# Side-chain swaps in a minibinder against bacterial Cu-Zn superoxide dismutase

The surface that this binder covered on bacterial Cu-Zn superoxide dismutase was made almost entirely of loops, with one isoleucine contributed by a strand. Prolines, alanines and glycines lay there among polar and charged side chains. The 68-residue minibinder faced this surface with two helices. All structures and outcomes described here came from computation, and none was measured in an experiment.

Target sequence: MKIRALLTAAALTAALPALAQEGAGTPPPADKKTPPKGQTAKAQVKDSEGKDVGEITLEQTKQGILIKGKLSNLPPGQHAFHIHEVGKCEGPAFTTAGGHFNPSKKAHGLLAPKGKHHGDLPNLYVAQDGTVQFDIFSQNGLTVKSLFDKDGSAMVVHAKEDDYHTDPTGDAGGRIACGVVEKT

Starting binder sequence: NEIKYTKEIVDFFRELYRDARARLRRYVREGRRNGTLDEQEKETLRGAFLFYLERYRRFRRKYRRLLQ

Modelled complex:
């Protein structure tokens, strides 16, 4: 005759950290003077079927523009990445974004002797899972303010890589994602 | 018009998957000939081809349903 009373282990009351220990929780940092940021912008990027690809941010600095992004839902491999001269992203082909942003009327290509477009950027390297994260620093003469002149601008991802020298597009192929640049 | 727009998307992805397939085939053929075949690059090109092919097939099915 086996009688084992299963003592229910009393649930230990996890004492909430005492509220008198507010210093054990990290308080918000004290206000620090942050240097004024330069002008900023962003683009919400969508693919040719209108699905979210991700967000790109642009920040003006004294030395150039810092461009950051985290994108998904893209084919793996190298993809050309440019700023285009019209802030219109109508799929599937995104022809409404116009040509590359090129106010200085130079040839295409970061490596071209007569380059470069203000809108020329390095290729994106998309992983097998369709994602990429990047920081790009541009010193092409581009300013965030200039992206809102006249017809606006758009961020465009292409089907192929930029070869960095072939006018007018680096032989980048079709446009597979697009986002209108907007002030922030 | 949804039928017209869906047809445009079908045609768009048809061109992309066919181009990606051609790039993959060329890479493999030339890589074998020249002894330069990199399996990682081959899988990257295959991944892009399959990405466009899946979208082409999905929108082709949608288009055919809209015509019923």
């Amino acid at each position: 005759m086996k009688i084992r009373a299963l003592l229910t282990a009393a649930a230990l009351t996890a004492a909430l950290p005492a509220l008198a220990q507010e210093g054990a929780g990290t308080p918000p940092p004290a206000d620090k003077k942050t240097p004024p940021k330069g002008q900023t912008a962003k683009a919400q990027v969508k693919d040719s079927e209108g699905k979210d690809v991700g967000e790109i941010t642009l920040e003006q600095t004294k030395q150039g523009i810092l461009i950051k992004g985290k994108l998904s839902n893209l084919p793996p491999g190298q993809h050309a990445f440019h700023i285009h001269e019209v802030g219109k992203c109508e799929g599937p082909a995104f022809t409404t974004a116009g040509g590359h942003f090129n106010p200085s009327k130079k040839a295409h290509g970061l490596l071209a002797p007569k380059g470069k477009h203000h809108g020329d950027l390095p290729n994106l390297y998309v992983a097998q899972d369709g994602t990429v994260q990047f920081d790009i620093f541009s010193q092409n003469g581009l300013t965030v303010k200039s992206l809102f002149d006249k017809d606006g601008s758009a961020m465009v991802v292409h089907a192929k890589e930029d070869d960095y020298h072939t006018d007018p597009t680096g032989d980048a192929g079709g446009r597979i994602a697009c986002g209108v640049v907007e002030k922030t | 018009n949804e039928i017209k727009y869906t047809k445009e998307i079908v045609d768009f992805f048809r061109e992309l998957y066919r181009d990606a397939r051609a790039r993959l085939r060329r890479y493999v053929r030339e890589g074998r000939r020249n002894g330069t075949l990199d399996e990682q690059e081959k899988e990257t090109l295959r991944g892009a081809f399959l990405f466009y092919l899946e979208r082409y097939r999905r929108f082709r099915r949608k288009y055919r349903r809209l015509l019923q």

Each variant made one swap in the binder and was compared with the best design so far, on which it was built. A swap was carried forward only where stated.

1. The first swap, F51S, replaced a phenylalanine on helix 2 that rested against N73, L74 and P75 of the target. Predicted binding was greatly reduced. Serine reached only P75, although binder R55 gained a hydrogen bond to the backbone of target N73. The ring had probably covered this loop in a way that a small polar side chain could not.

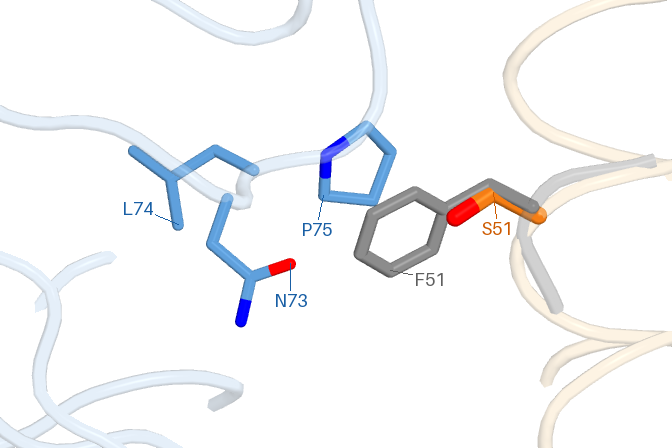
F51S is shown beside target N73, L74 and P75, with the old side chain in gray, the new one in orange and target residues in blue. Only one of the repeated predictions is pictured each time, with dashes for its possible hydrogen bonds; some don't hold up in repeat predictions, and the text doesn't count them.

2. On helix 1, F12V exchanged a ring that touched target S48, P92 and A93 for a short branched side chain. Predicted binding was essentially unchanged. Valine kept P92 and A93 but lost S48, while binder L16 met target I176. A smaller nonpolar group apparently sufficed in this setting.

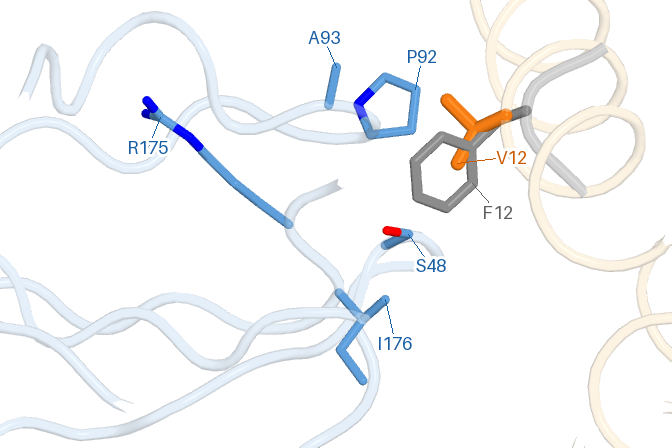
F12V is shown with target S48, P92, A93, R175 and I176.

3. Binder R23, also on helix 1, formed a salt bridge with target E161 before the swap R23K. The variant came out about level in the prediction. Lysine made the same bridge, suggesting that either positive side chain could serve.

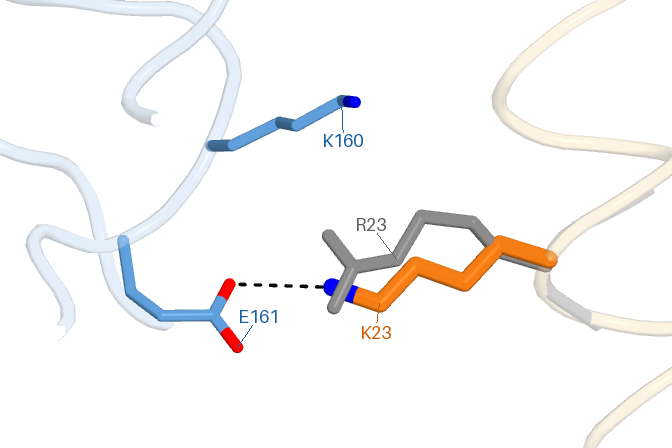
R23K appears beside target K160 and E161.

4. R55T shortened a helix 2 side chain that had formed a salt bridge with target E49. Predicted affinity was lower. Threonine made only marginal contact with E49, and the loss of a long, positive side chain near that carboxylate was a plausible cause.

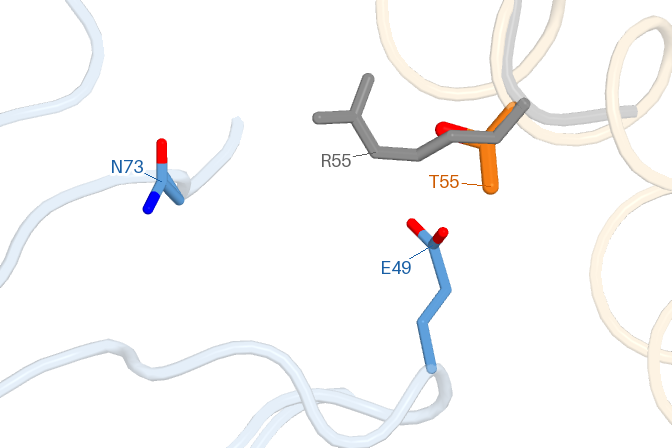
R55T is drawn with target E49 and N73.

5. Y52F removed the hydroxyl from a helix 2 tyrosine that lay against target P75. This variant came out ahead in the prediction and became the best design so far. Phenylalanine retained P75 and also reached target I176. Without a polar tip to accommodate, the ring probably settled more easily against these nonpolar side chains.

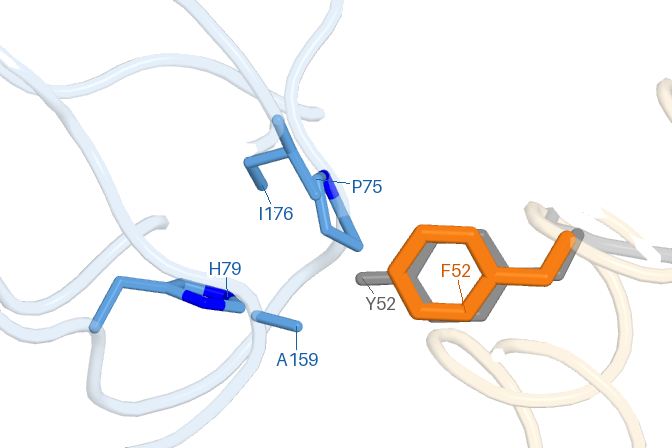
Y52F is shown among target P75, H79, A159 and I176.

6. F51N put an amide in place of the ring covering target N73, L74 and P75. The variant was expected to be a much weaker binder. Asparagine touched only P75, and the binder shifted on the target. Binder E8 and F12 left target P92 as binder I3 arrived there; F12 also traded target S48 for G174, and binder F13 took up S48. As with serine, a smaller polar residue seemed unable to replace the ring's broad contact.

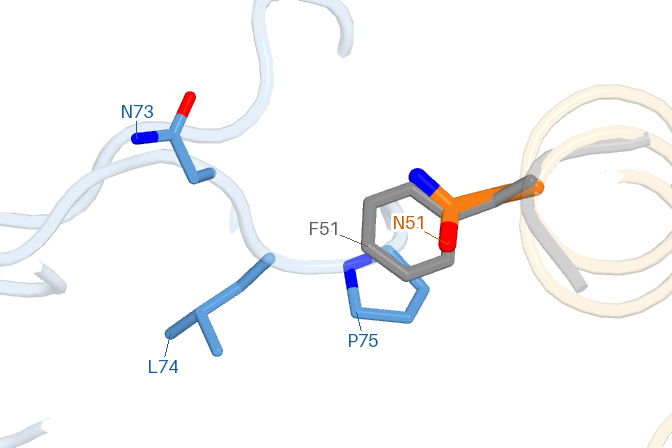
F51N appears with target N73, L74 and P75.

7. Binder A48, on helix 2, only grazed target P75 and P76, and A48W gave it a far larger side chain. Predicted affinity was much lower. Tryptophan lay against target P75, H79, A159 and K160 and hydrogen-bonded to the A159 backbone, but binder E8 lost target P92 and binder R23 lost target K160. The added bulk may have pried helix 1 from its seat, a cost that new local contacts did not repay.

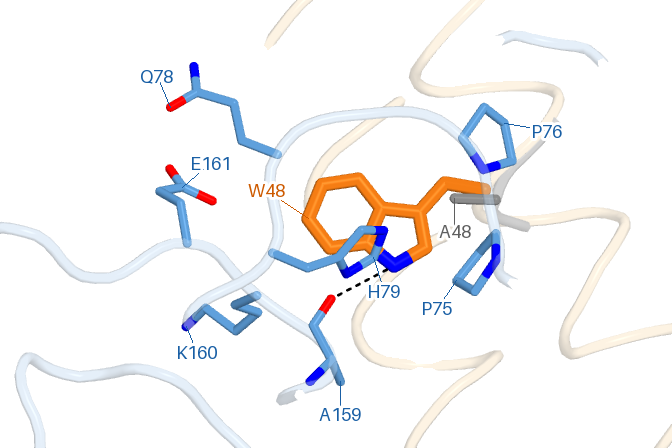
A48W is shown with nearby target residues, including P75, P76, H79, A159 and K160.

8. F52P replaced the recently introduced phenylalanine, which touched target P75 and I176. The variant fell far behind in the prediction. Proline made no lasting contact with the target, though binder L16 reached I176. Besides removing the ring, the swap probably disturbed helix 2, because proline lacks the backbone NH needed for helical hydrogen bonding.

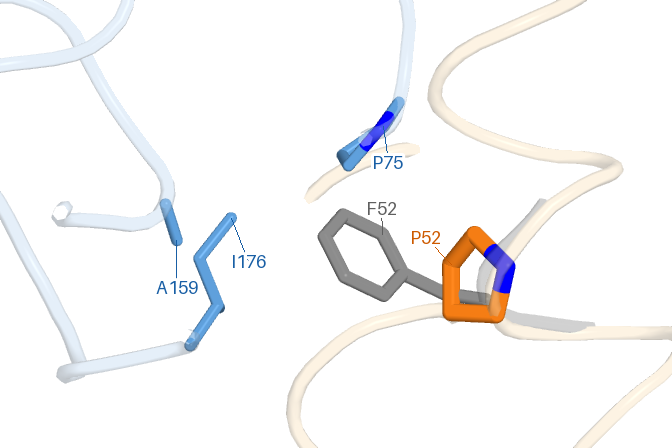
F52P is drawn beside target P75, A159 and I176.

9. T44L changed a helix 2 threonine that sat against target P76. Predicted affinity stayed about the same. Leucine lay against target Y125 and Q128 instead, and binder E43 gained a backbone hydrogen bond to Q128. One set of contacts seemed to have been traded for another of similar worth.

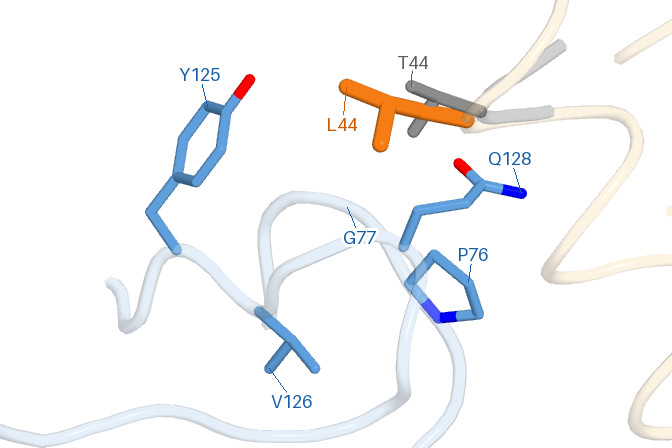
T44L is shown with target P76, G77, Y125, V126 and Q128.

10. Binder I9, on helix 1, touched target P92, and I9F made it aromatic. Predicted binding was improved, and the swap joined Y52F in the best design so far. Phenylalanine kept P92 and extended to target S48 and E49, although binder F12 lost a contact with target I176. The larger side chain probably helped by spanning two target loops where isoleucine had reached one.

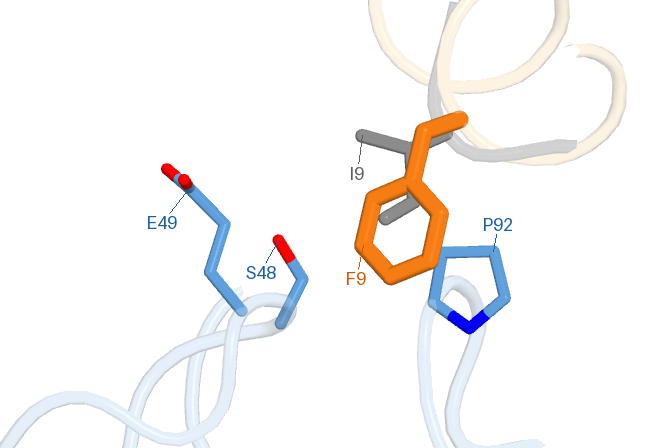
I9F appears beside target S48, E49 and P92.

11. F12Q placed a polar side chain where the binder's ring met target S48, P92 and A93. This variant was expected to be a weaker binder. Glutamine kept P92 and A93 and lost S48, just as valine had without penalty. The amide may therefore have been a poor match for the nonpolar proline and alanine, although valine had been tried on an earlier design.

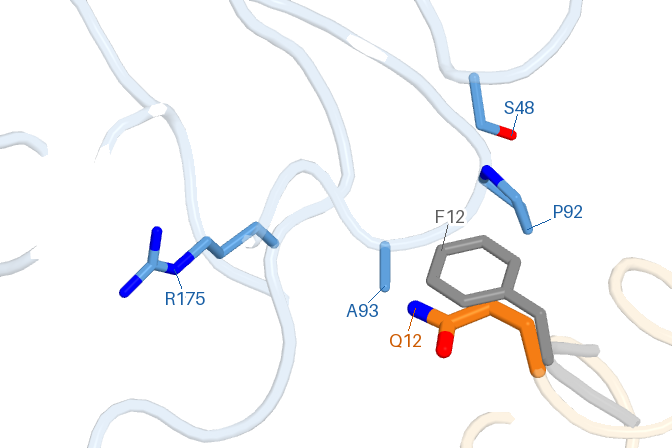
F12Q is drawn with target S48, P92, A93 and R175.

12. T44F replaced a threonine that, in the best design so far, both touched target P76 and hydrogen-bonded to target Q128. Predicted binding was effectively unchanged. The ring spread over target P76, G77, A127 and Q128, and binder F52 gained target A159. The wider contact may merely have offset the lost hydrogen bond.

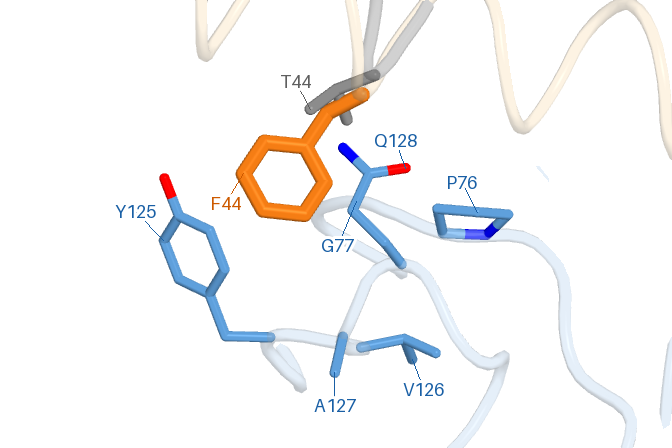
T44F is shown with nearby target residues, including P76, G77, A127 and Q128.

13. F9N exchanged the ring lying across target S48, E49 and P92 for a short amide. Predicted binding was reduced. Asparagine still touched P92 and hydrogen-bonded to S48, but it no longer lay against E49, and binder F12 lost S48. Binder Y5 gained contacts with target G91 and P92 and a hydrogen bond to the S48 backbone. These additions apparently fell short of the ring, perhaps because surface hydrogen bonds must compete with water.

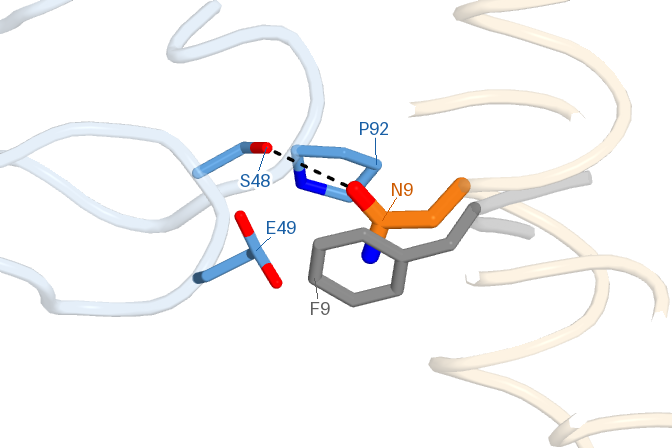
F9N appears with target S48, E49 and P92.

14. R55M substituted a long, uncharged side chain for an arginine that by now only brushed target E49. The variant came out behind in the prediction. Methionine was similarly marginal against E49, and binder F12 lost target S48. The local contacts did not explain the result, but threonine and methionine both removed a positive charge, so attraction to E49 may have mattered even without a close salt bridge.

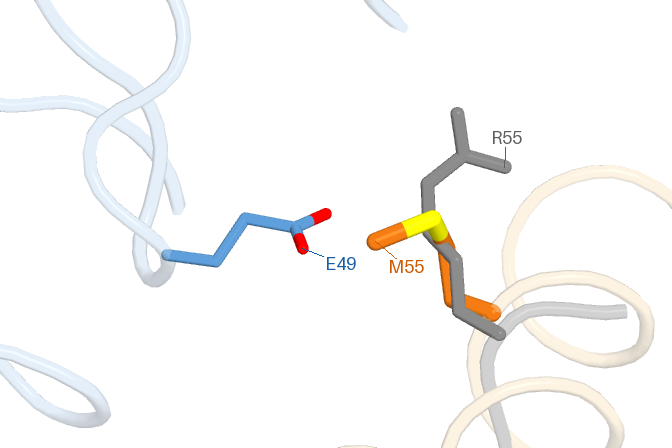
R55M is drawn beside target E49.

15. R58K altered a helix 2 arginine that formed a salt bridge with target E49 and lay near the like charge of target K51. Predicted affinity held about steady. Lysine reproduced both relationships, presumably leaving the balance of attraction and repulsion much as it was.

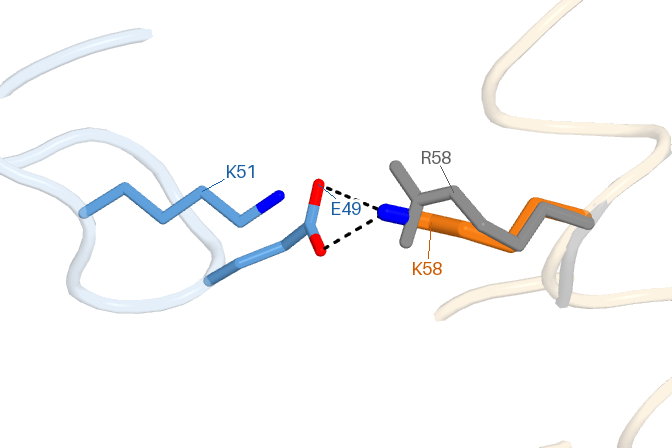
R58K is shown with target E49 and K51.

16. T44L was made again, now with binder F9 present and with the threonine touching target P76 and hydrogen-bonding to Q128. The variant finished roughly even with the best design so far in the prediction. Leucine only skimmed target P76, G77, V126 and Q128, while binder E43 again gained a backbone hydrogen bond to Q128. The interface seemed to depend little on this side chain.

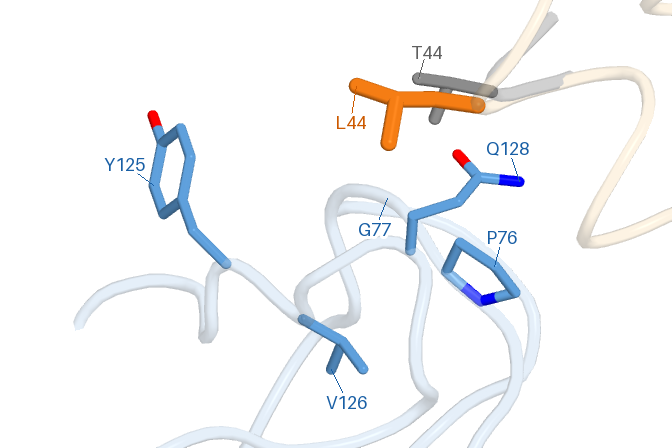
T44L appears among target P76, G77, Y125, V126 and Q128.

17. F12W enlarged the binder ring that contacted target S48, P92 and A93. Predicted affinity was lower. Tryptophan kept P92 and A93, added target G174 and hydrogen-bonded to the P92 backbone, but lost S48. Since valine had also lost S48, that loss alone was an unconvincing explanation; the bulkier indole may have fitted less comfortably beside binder F9.

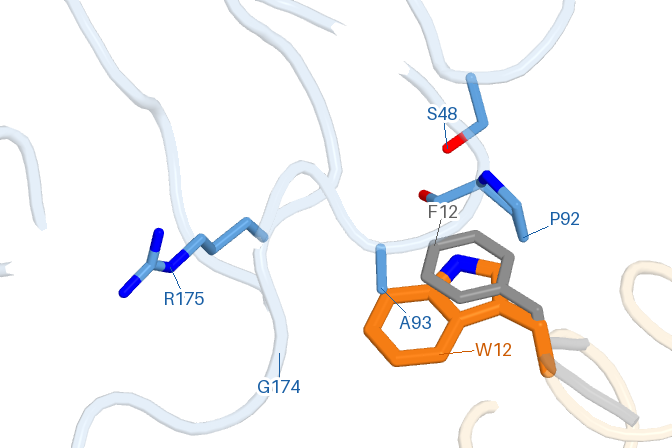
F12W is shown with target S48, P92, A93, G174 and R175.

The best design overall carried Y52F/I9F. Its predicted binding was greatly improved over the starting design, and its interface was modelled with confidence.

Final binder sequence: NEIKYTKEFVDFFRELYRDARARLRRYVREGRRNGTLDEQEKETLRGAFLFFLERYRRFRRKYRRLLQ

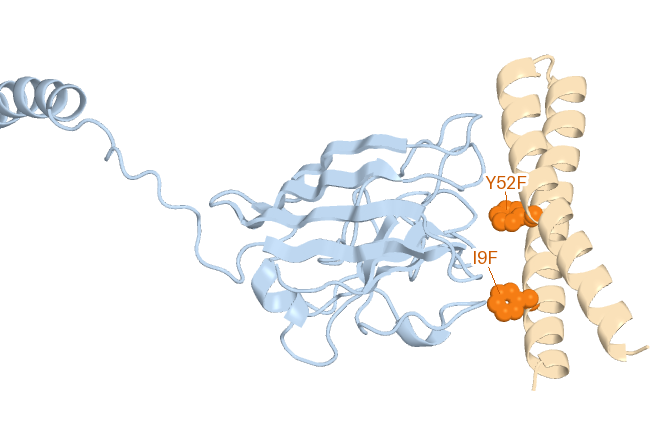
The whole final complex is shown with the target in pale blue, the binder in pale orange and the side chains changed by Y52F/I9F as orange spheres.

Taken together, the predictions favored phenylalanine rings around two target prolines. On helix 2, binder F51 covered target N73, L74 and P75, while binder F52 joined P75 to I176 and was preferred to tyrosine. On helix 1, binder F9 linked target P92 to S48 and E49 and was preferred to both isoleucine and asparagine. Binder position 12, over target P92 and A93, appeared to need a nonpolar side chain of moderate size: phenylalanine served, as did valine in the starting design.

Around this core, the modelled interface set positive binder side chains near target glutamates. Arginine was favored over threonine or methionine at binder position 55, near target E49. Arginine and lysine served about equally at position 58, opposite the same glutamate, and at position 23, opposite target E161. Binder position 44 was permissive, accepting threonine, leucine or phenylalanine.

The predictions argued most strongly against small polar residues at binder position 51, proline at 52 and tryptophan in place of the small alanine at 48. They also disfavored asparagine at 9 and glutamine or tryptophan at 12. Extra contacts or hydrogen bonds did not by themselves raise predicted affinity. The favored side chains were nonpolar ones that fitted the target's loops, with positive charge kept beside its acidic residues.